# An antibody Fv against a Psychrobacter TusA family protein

The target is a TusA family sulfurtransferase from an unclassified Psychrobacter, possibly a single domain of the full protein.

Target sequence: MSLSAHTAPTDAQPWLAKLPTEITETLTAPIETFIDGRNLACPMPLLKTKVGLRTVNMGNMLYLLATDPNSQTDIQAFCRQSNLPLYQYTTPNDTTEGFVYHFFILKSQ

Starting Fv: VH: EVQLVESGGGLVQPGGSLRLSCAASGFDISEVDIHWVRQAPGKGLEWVAYIKPSEGTTYYADSVKGRFTISADTSKNTAYLQMNSLRAEDTAVYYCARDSNPYITNVYALFYWGQGTLVTVSS VL: DIQMTQSPSSLSASVGDRVTITCRASQSISHYFAWYQQKPGKAPKLLIYSIYVRLSGVPSRFSGSRSGTDFTLTISSLQPEDFATYYCQQSSSYPSTFGQGTKVEIK

Modelled complex:
Amino acid sequence: MSLSAHTAPTDAQPWLAKLPTEITETLTAPIETFIDGRNLACPMPLLKTKVGLRTVNMGNMLYLLATDPNSQTDIQAFCRQSNLPLYQYTTPNDTTEGFVYHFFILKSQ
Amino acid sequence: EVQLVESGGGLVQPGGSLRLSCAASGFDISEVDIHWVRQAPGKGLEWVAYIKPSEGTTYYADSVKGRFTISADTSKNTAYLQMNSLRAEDTAVYYCARDSNPYITNVYALFYWGQGTLVTVSS
Amino acid sequence: DIQMTQSPSSLSASVGDRVTITCRASQSISHYFAWYQQKPGKAPKLLIYSIYVRLSGVPSRFSGSRSGTDFTLTISSLQPEDFATYYCQQSSSYPSTFGQGTKVEIK
Repeated sequence: MSLSAHTAPTDAQPWLAKLPTEITETLTAPIETFIDGRNLACPMPLLKTKVGLRTVNMGNMLYLLATDPNSQTDIQAFCRQSNLPLYQYTTPNDTTEGFVYHFFILKSQ
Repeated sequence: EVQLVESGGGLVQPGGSLRLSCAASGFDISEVDIHWVRQAPGKGLEWVAYIKPSEGTTYYADSVKGRFTISADTSKNTAYLQMNSLRAEDTAVYYCARDSNPYITNVYALFYWGQGTLVTVSS
Repeated sequence: DIQMTQSPSSLSASVGDRVTITCRASQSISHYFAWYQQKPGKAPKLLIYSIYVRLSGVPSRFSGSRSGTDFTLTISSLQPEDFATYYCQQSSSYPSTFGQGTKVEIK
């Protein structure tokens, strides 16, 4: 499994293991920052993302989890406006009804 | 498994027509973008055409505008390249390729390619 | 249209050599840049997208970088399976364009 074994913080590894093969085939850049934004209301996941990206090296990624569905719109708009590649995937929330939203953002500029 | 299979190539006289097919499997073409790229014998890659099947949006290289038409039939999961008024310089291997992914935004690259189909235009 | 000027057109190298291939874009293209490898008789395959990101299965000896509008593919220690033709591509605007290719041959 290339993505989950590549380079990522220890806390991210269980979440990476949930990803489908198509994502792991394409999403291979090192993950330098993992933000567990579950149970945070918008705009907190986006604000943490903006701060976290400052320390990500060019060509590497930030990985964010969120559970507020409005984070999808926030993160998508931010990446579009900032011209950053964005991967997304959604998994069921194991502890409640609802979903966990996974975002991977490439520091490309 | 994602696959793209081109067909419909062959020998044709100048001024003739051919229709190429790109049969997709392992994904739904309505969720991605499809390109045609060609390569003349011994030459480099030349982008030819693009379609976003969900919207019907198309673009063409200047060298083929007015002569080639890209289309998609989502019910057959197949894209097409209708080539009219063929010329000798259209002789090439024609590849179809997939550029987008339901999980990725703001990335444009040709992640999956077919094996190509040869079109020979000779008098 | 955006021109992609690739250099060199060909090079000869030995196994173990460090190889550098350059593409220059005629205007800014942001991160909409990719490298492809093509072996004789085969379809091209994507090596690196968004300037930096190797696809799964692409060895770590391949890396991409950018300085302004100059894009570089580096192979840190050339292997026998790396003898191929390499193409760059911009996808910032239509028509999308490829460089003319760089053939890497055994010395």

The site spans the target strand L86–Q88, the adjoining N83–P85 loop, a helix carrying E22–T26, and nearby M58, G59 and L106–Q109. Heavy CDR-H3 runs along the strand, light CDR-L1 meets the loop, and light CDR-L2 reaches from E25 to M58. Residues are numbered sequentially along each chain.

All structures and binding effects here are model predictions, and experiments might show otherwise. Each variant is compared with the template, the best design up to that point.

Variant 1. Light Y32→H confers no predicted change in binding. The CDR-L1 tyrosine packs against and hydrogen-bonds to target N83, whereas histidine makes no stable contact. CDR-H3 also loses hydrogen bonds to the target backbone at C79, L86 and Q88, while heavy V107 gains packing on Y87. The contacts leave the even result unexplained, and the template stays.

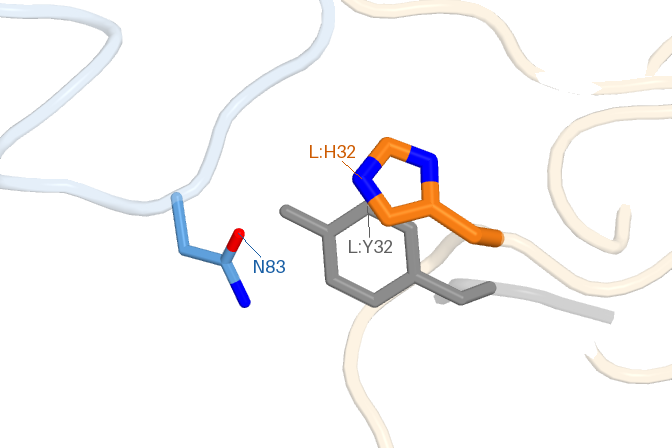
Light Y32→H beside target N83, with the old side chain gray, the new one orange and target residues blue. Each close-up shows one of several predicted models, with close polar atoms joined by dashes; the discussion ignores those that don't recur across predictions.

Variant 2. With heavy N101→M + heavy N106→T, predicted binding appears greatly diminished. The variant cannot be placed reliably on the target. In the template, these CDR-H3 asparagines hydrogen-bond to target E22 and to the backbone of C79 and L84, respectively. Methionine has no donor and threonine has less reach, so either could be responsible.

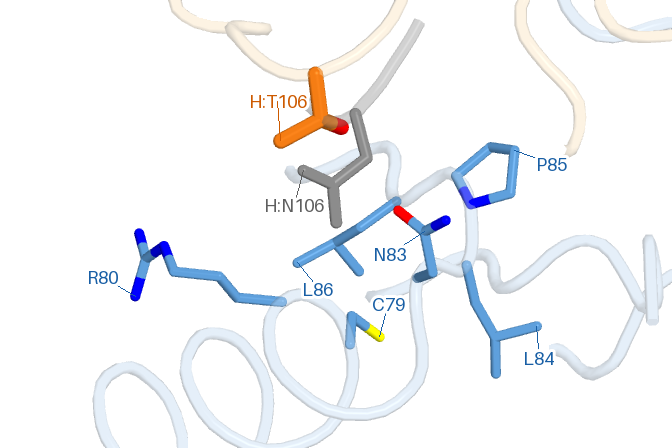
Heavy N106→T near target C79, R80 and N83–L86, with the variant laid onto the template's pose.

Variant 3. Heavy I104→F + heavy V107→A + light Y49→R hurts predicted binding badly. No dependable binding mode emerges. Heavy I104 normally packs on target Y87 and heavy V107 on P85, while the framework residue light Y49 packs and hydrogen-bonds at T26 and Y87. Altering size and charge together around this largely nonpolar patch probably spoils the fit.

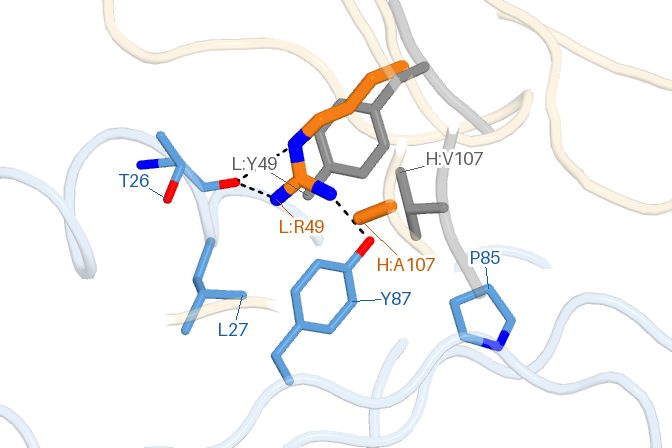
Light Y49→R and heavy V107→A with target T26, L27, P85 and Y87.

Variant 4. Judged against the template, heavy P102→K + heavy N106→V confers diminished predicted binding. The placement is uncertain. Heavy P102 only grazes target E22 but may stiffen CDR-H3, and valine cannot reproduce the side-chain hydrogen bonds of heavy N106. The two effects cannot be separated.

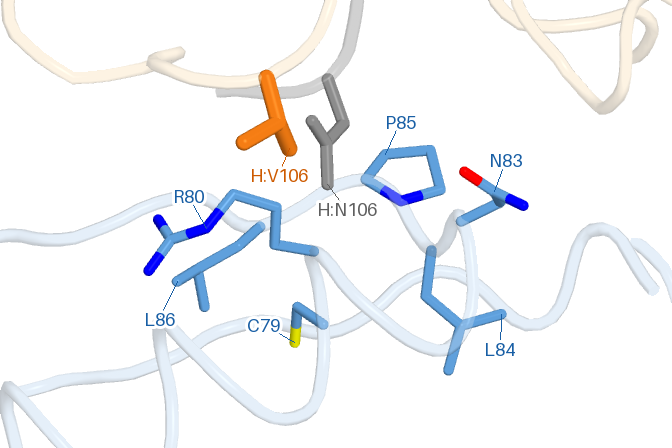
Heavy N106→V near target C79, R80 and N83–L86.

Variant 5. In the presence of light H31→Y, modelled binding appears unaffected. Tyrosine keeps the histidine's packing on target N83, P85 and S108 and adds L84. It gives up the hydrogen bond to the N83 backbone, and light S30, light Y32 and heavy N106 lose hydrogen bonds nearby. Broader ring packing may offset these losses. The template keeps histidine.

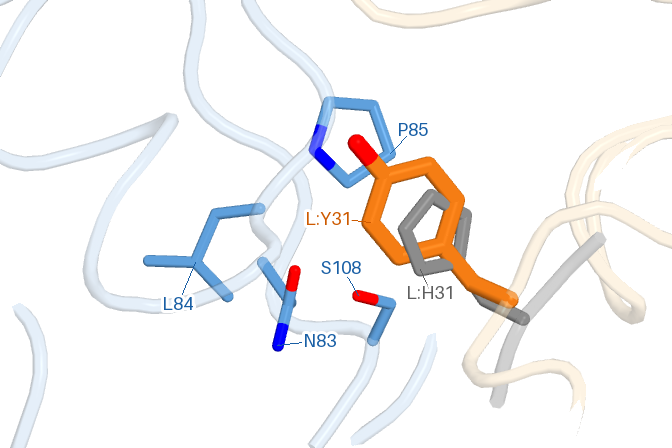
Light H31→Y against target N83, L84, P85 and S108.

Variant 6. Heavy T105→D + light S50→I + light S56→K is neutral for predicted binding. Aspartate keeps the backbone bond to target L86 and adds a salt bridge to R80. In CDR-L2, isoleucine packs on P85 and L106, which serine only brushes, and lysine retains the contacts with E25. Light H31 gains a hydrogen bond to S108, but light Y49 and V53 lose packing on target Y87 and A29, perhaps cancelling the gains. None of these changes is kept.

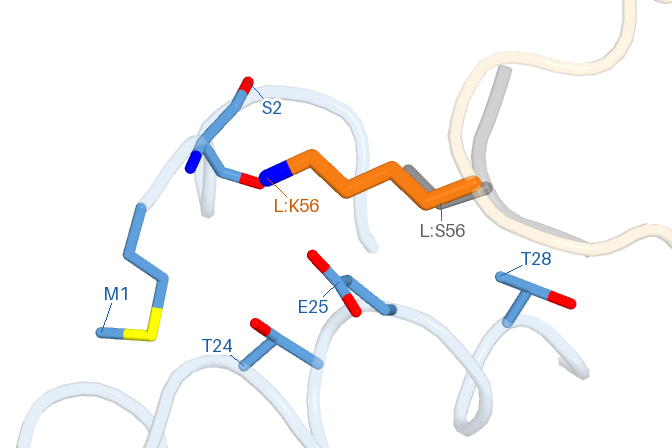
Light S56→K near target M1, S2, T24, E25 and T28.

Variant 7. Relative to the template, light S56→A leaves predicted binding about the same. Alanine preserves both the packing and the backbone-to-backbone hydrogen bond with target E25, with small gains and losses elsewhere. The serine hydroxyl therefore seems dispensable, though the template is unchanged.

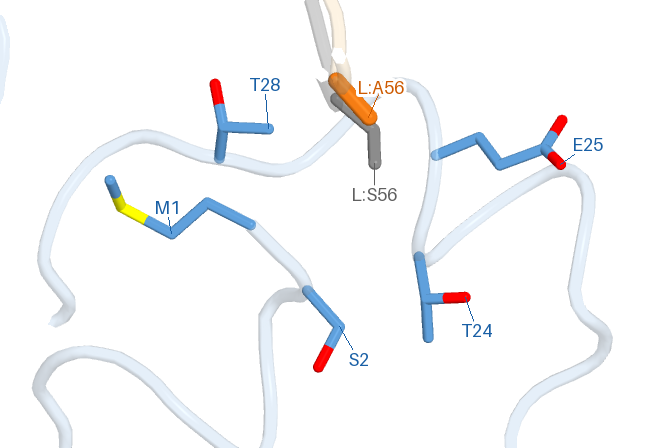
Light S56→A near target M1, S2, T24, E25 and T28.

Variant 8. With heavy F111→V + heavy Y112→V + light Y52→E, modelled binding appears sharply diminished. The complex has no trustworthy arrangement. In the template, heavy F111 packs on target T26, heavy Y112 skims E22 and E25, and light Y52 covers M58 and G59. Lost ring surface is a plausible cause, as is a carboxylate beside methionine.

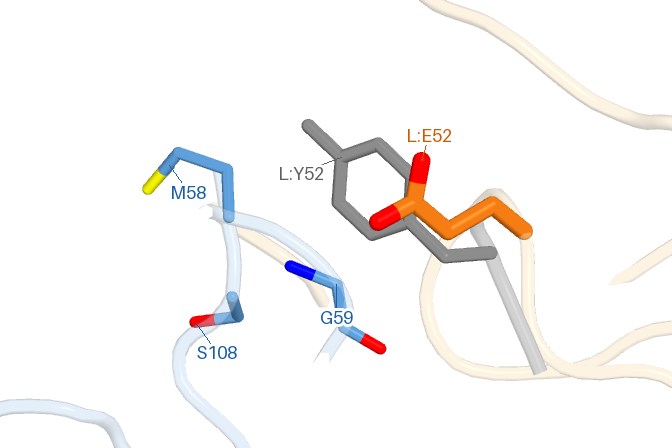
Light Y52→E near target M58, G59 and S108.

Variant 9. Heavy N101→D + light H31→K + light Y49→D severely hurts predicted binding. The Fv finds no reliable position. The changes put charges where neutral side chains meet target E22, the N83–P85 loop, and T26 and Y87, respectively. Replacing the light-chain rings may cost packing, but no single change can be blamed.

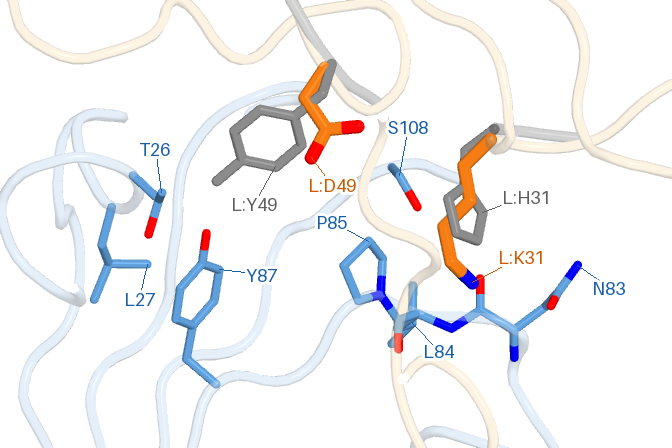
Light H31→K and light Y49→D near target T26, L27, N83–P85, Y87 and S108, laid onto the template's pose.

Variant 10. Against the template, heavy Y103→F + heavy N106→H confers much weaker predicted binding. Its docking is unresolved. Heavy Y103 packs on target I23 and Y89 and pairs its backbone with Q88, all of which phenylalanine could in principle do. Suspicion thus leans toward the bulkier histidine at the C79 and L84 backbone, although neither change is tested alone.

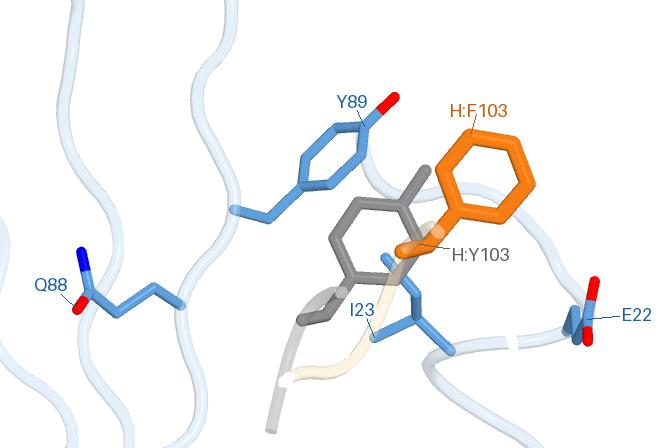
Heavy Y103→F near target E22, I23, Q88 and Y89.

Variant 11. In the presence of light Y32→K, predicted binding appears diminished. Lysine loses the tyrosine's hold on target N83, and the hydrogen bonds from light S30 to N83 and heavy N106 to C79 also go. Histidine loses that hold without penalty in variant 1, so the trouble may be lysine's charge or lack of a ring.

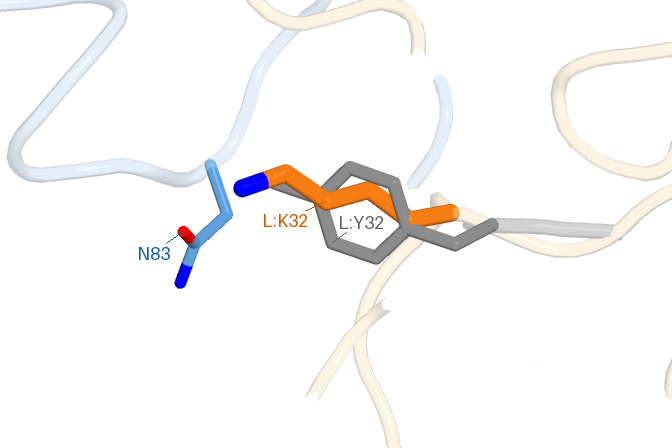
Light Y32→K beside target N83.

Variant 12. Heavy Y103→W + heavy T105→Q + light S56→K helps predicted binding. Tryptophan keeps the backbone bond to target Q88 and packing on I23, trading Y89 for E22 and T26. Glutamine keeps the backbone bond to L86, packs on it and hydrogen-bonds to Q88. Lysine adds a salt bridge to E25. Heavy R98 loses its salt bridge to E22, and the heavy N106–C79 and light S30–N83 bonds disappear. Fuller coverage of helix and strand probably outweighs these losses, though the credit cannot be divided. This variant becomes the template.

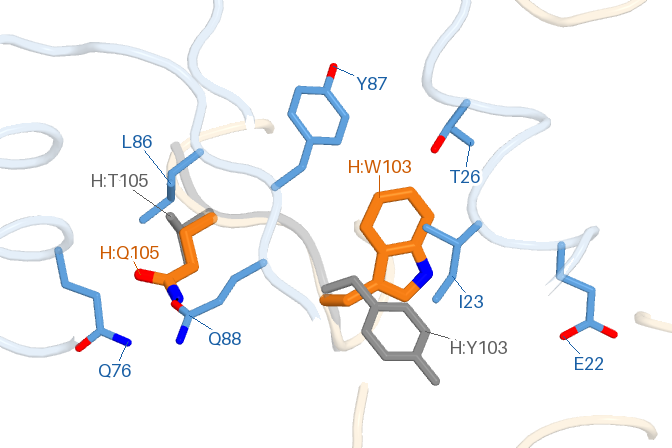
Heavy Y103→W and heavy T105→Q with target E22, I23, T26, Q76 and L86–Q88.

Variant 13. Light H31→L + light V53→I hurts predicted binding heavily. No credible pose is found. Leucine lacks the ring and the donor that histidine presents to target N83, while isoleucine adds bulk where valine packs on A29 and L106. Since tyrosine is tolerated at light 31, the lost ring is one candidate, and crowding at light 53 is another.

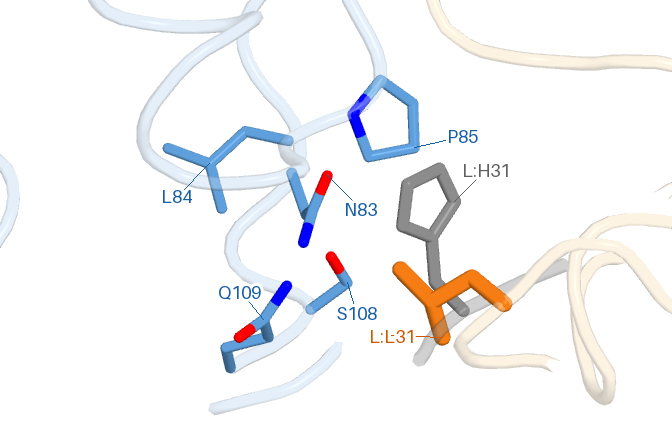
Light H31→L near target N83–P85, S108 and Q109.

Variant 14. Judged against the template, light L55→H confers greatly improved predicted binding. This CDR-L2 leucine only grazes target E25 and T28, and histidine only grazes T28. Light Y49 loses its T26 hydrogen bond and Y87 packing, and light V53 loses A29. The contacts do not explain the gain, which might come from the loop's conformation. The change is carried forward.

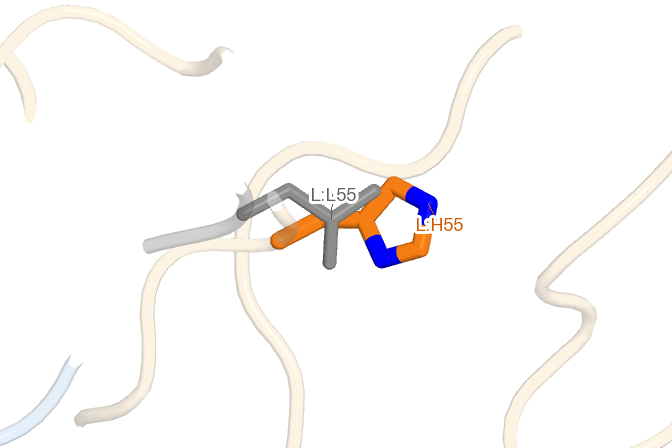
Light L55→H, with no target residue close enough to be drawn.

Variant 15. With light S30→R + light Y32→D + light S50→A, modelled binding appears diminished. Arginine packs on and hydrogen-bonds to target N83, which serine hardly reaches in this template. Aspartate loses the tyrosine's light touch on N83, and alanine, like serine, only brushes P85 and L106. The contacts do not account for the decline, but as in variant 11, a charge replaces the ring at light 32.

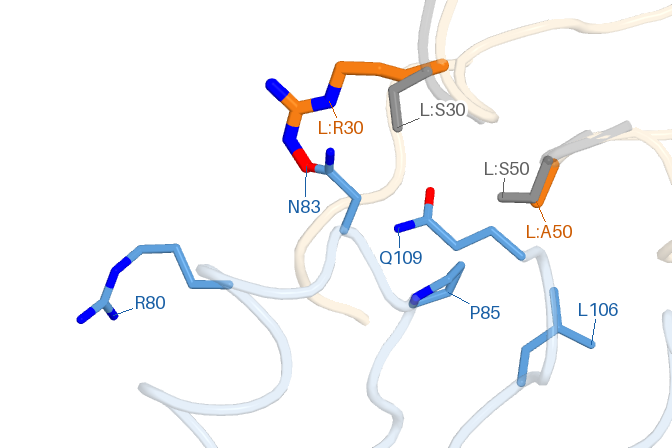
Light S30→R and light S50→A near target R80, N83, P85, L106 and Q109.

Variant 16. Heavy D99→E + heavy N101→D helps predicted binding. Heavy 99 has no stable target contact before or after, and heavy 101 merely skims target T26 with either side chain. Light Y32 regains packing on N83, but any effect of these CDR-H3 changes seems indirect. Aspartate at heavy 101, part of the much weaker variant 9, is evidently acceptable in this setting. Both changes are kept.

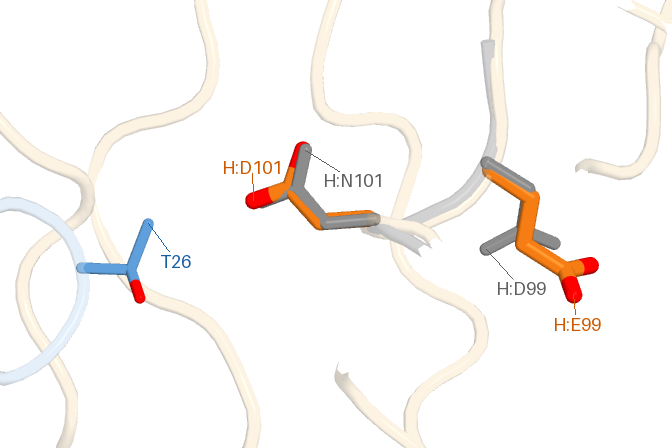
Heavy N101→D and heavy D99→E with target T26.

Variant 16 is the best design overall, with a confidently modelled interface and predicted binding far above the start. It carries heavy D99→E + N101→D + Y103→W + T105→Q and light L55→H + S56→K.

Final Fv: VH: EVQLVESGGGLVQPGGSLRLSCAASGFDISEVDIHWVRQAPGKGLEWVAYIKPSEGTTYYADSVKGRFTISADTSKNTAYLQMNSLRAEDTAVYYCARESDPWIQNVYALFYWGQGTLVTVSS VL: DIQMTQSPSSLSASVGDRVTITCRASQSISHYFAWYQQKPGKAPKLLIYSIYVRHKGVPSRFSGSRSGTDFTLTISSLQPEDFATYYCQQSSSYPSTFGQGTKVEIK

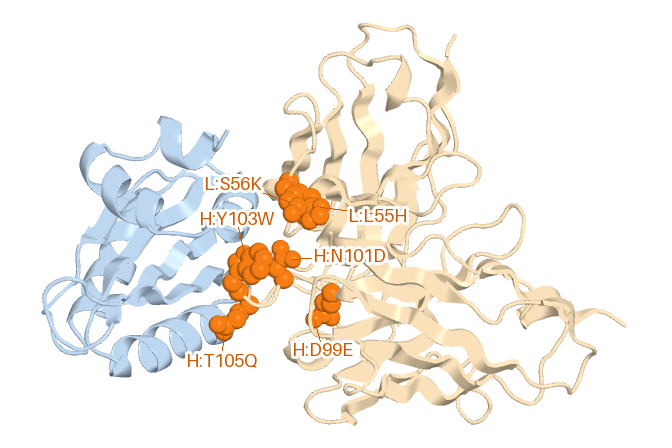
The final complex, with the target pale blue, the binder pale orange and side chains that differ from the start as orange spheres.

The predictions favor a CDR-H3 that pairs its backbone with target L86 and Q88. Along it, they favor a large aromatic at heavy 103 against E22, I23 and T26, glutamine at heavy 105 reaching Q88, and aliphatic side chains at heavy 104 and 107 on Y87 and P85. Asparagine at heavy 106 bonds to the L84 backbone, and every variant replacing it fares worse, though always alongside another change.

On the light chain, they favor rings at 31 and 32 by target N83, tyrosine at 49 bonding to Y87, tyrosine at 52 over M58 and G59, and valine at 53 on L106. Light 56 accepts small side chains or lysine beside E25. Histidine at light 55 gives the only gain traceable to a single change, despite minimal contact, and the acidic pair at heavy 99 and 101 also helps from the periphery.

The predictions argue against lysine at light 32 and, less certainly, against charges replacing the other light-chain rings. Added contacts alone are a poor guide, since variants that gain a salt bridge to target R80 or an arginine contact with N83 show no predicted improvement.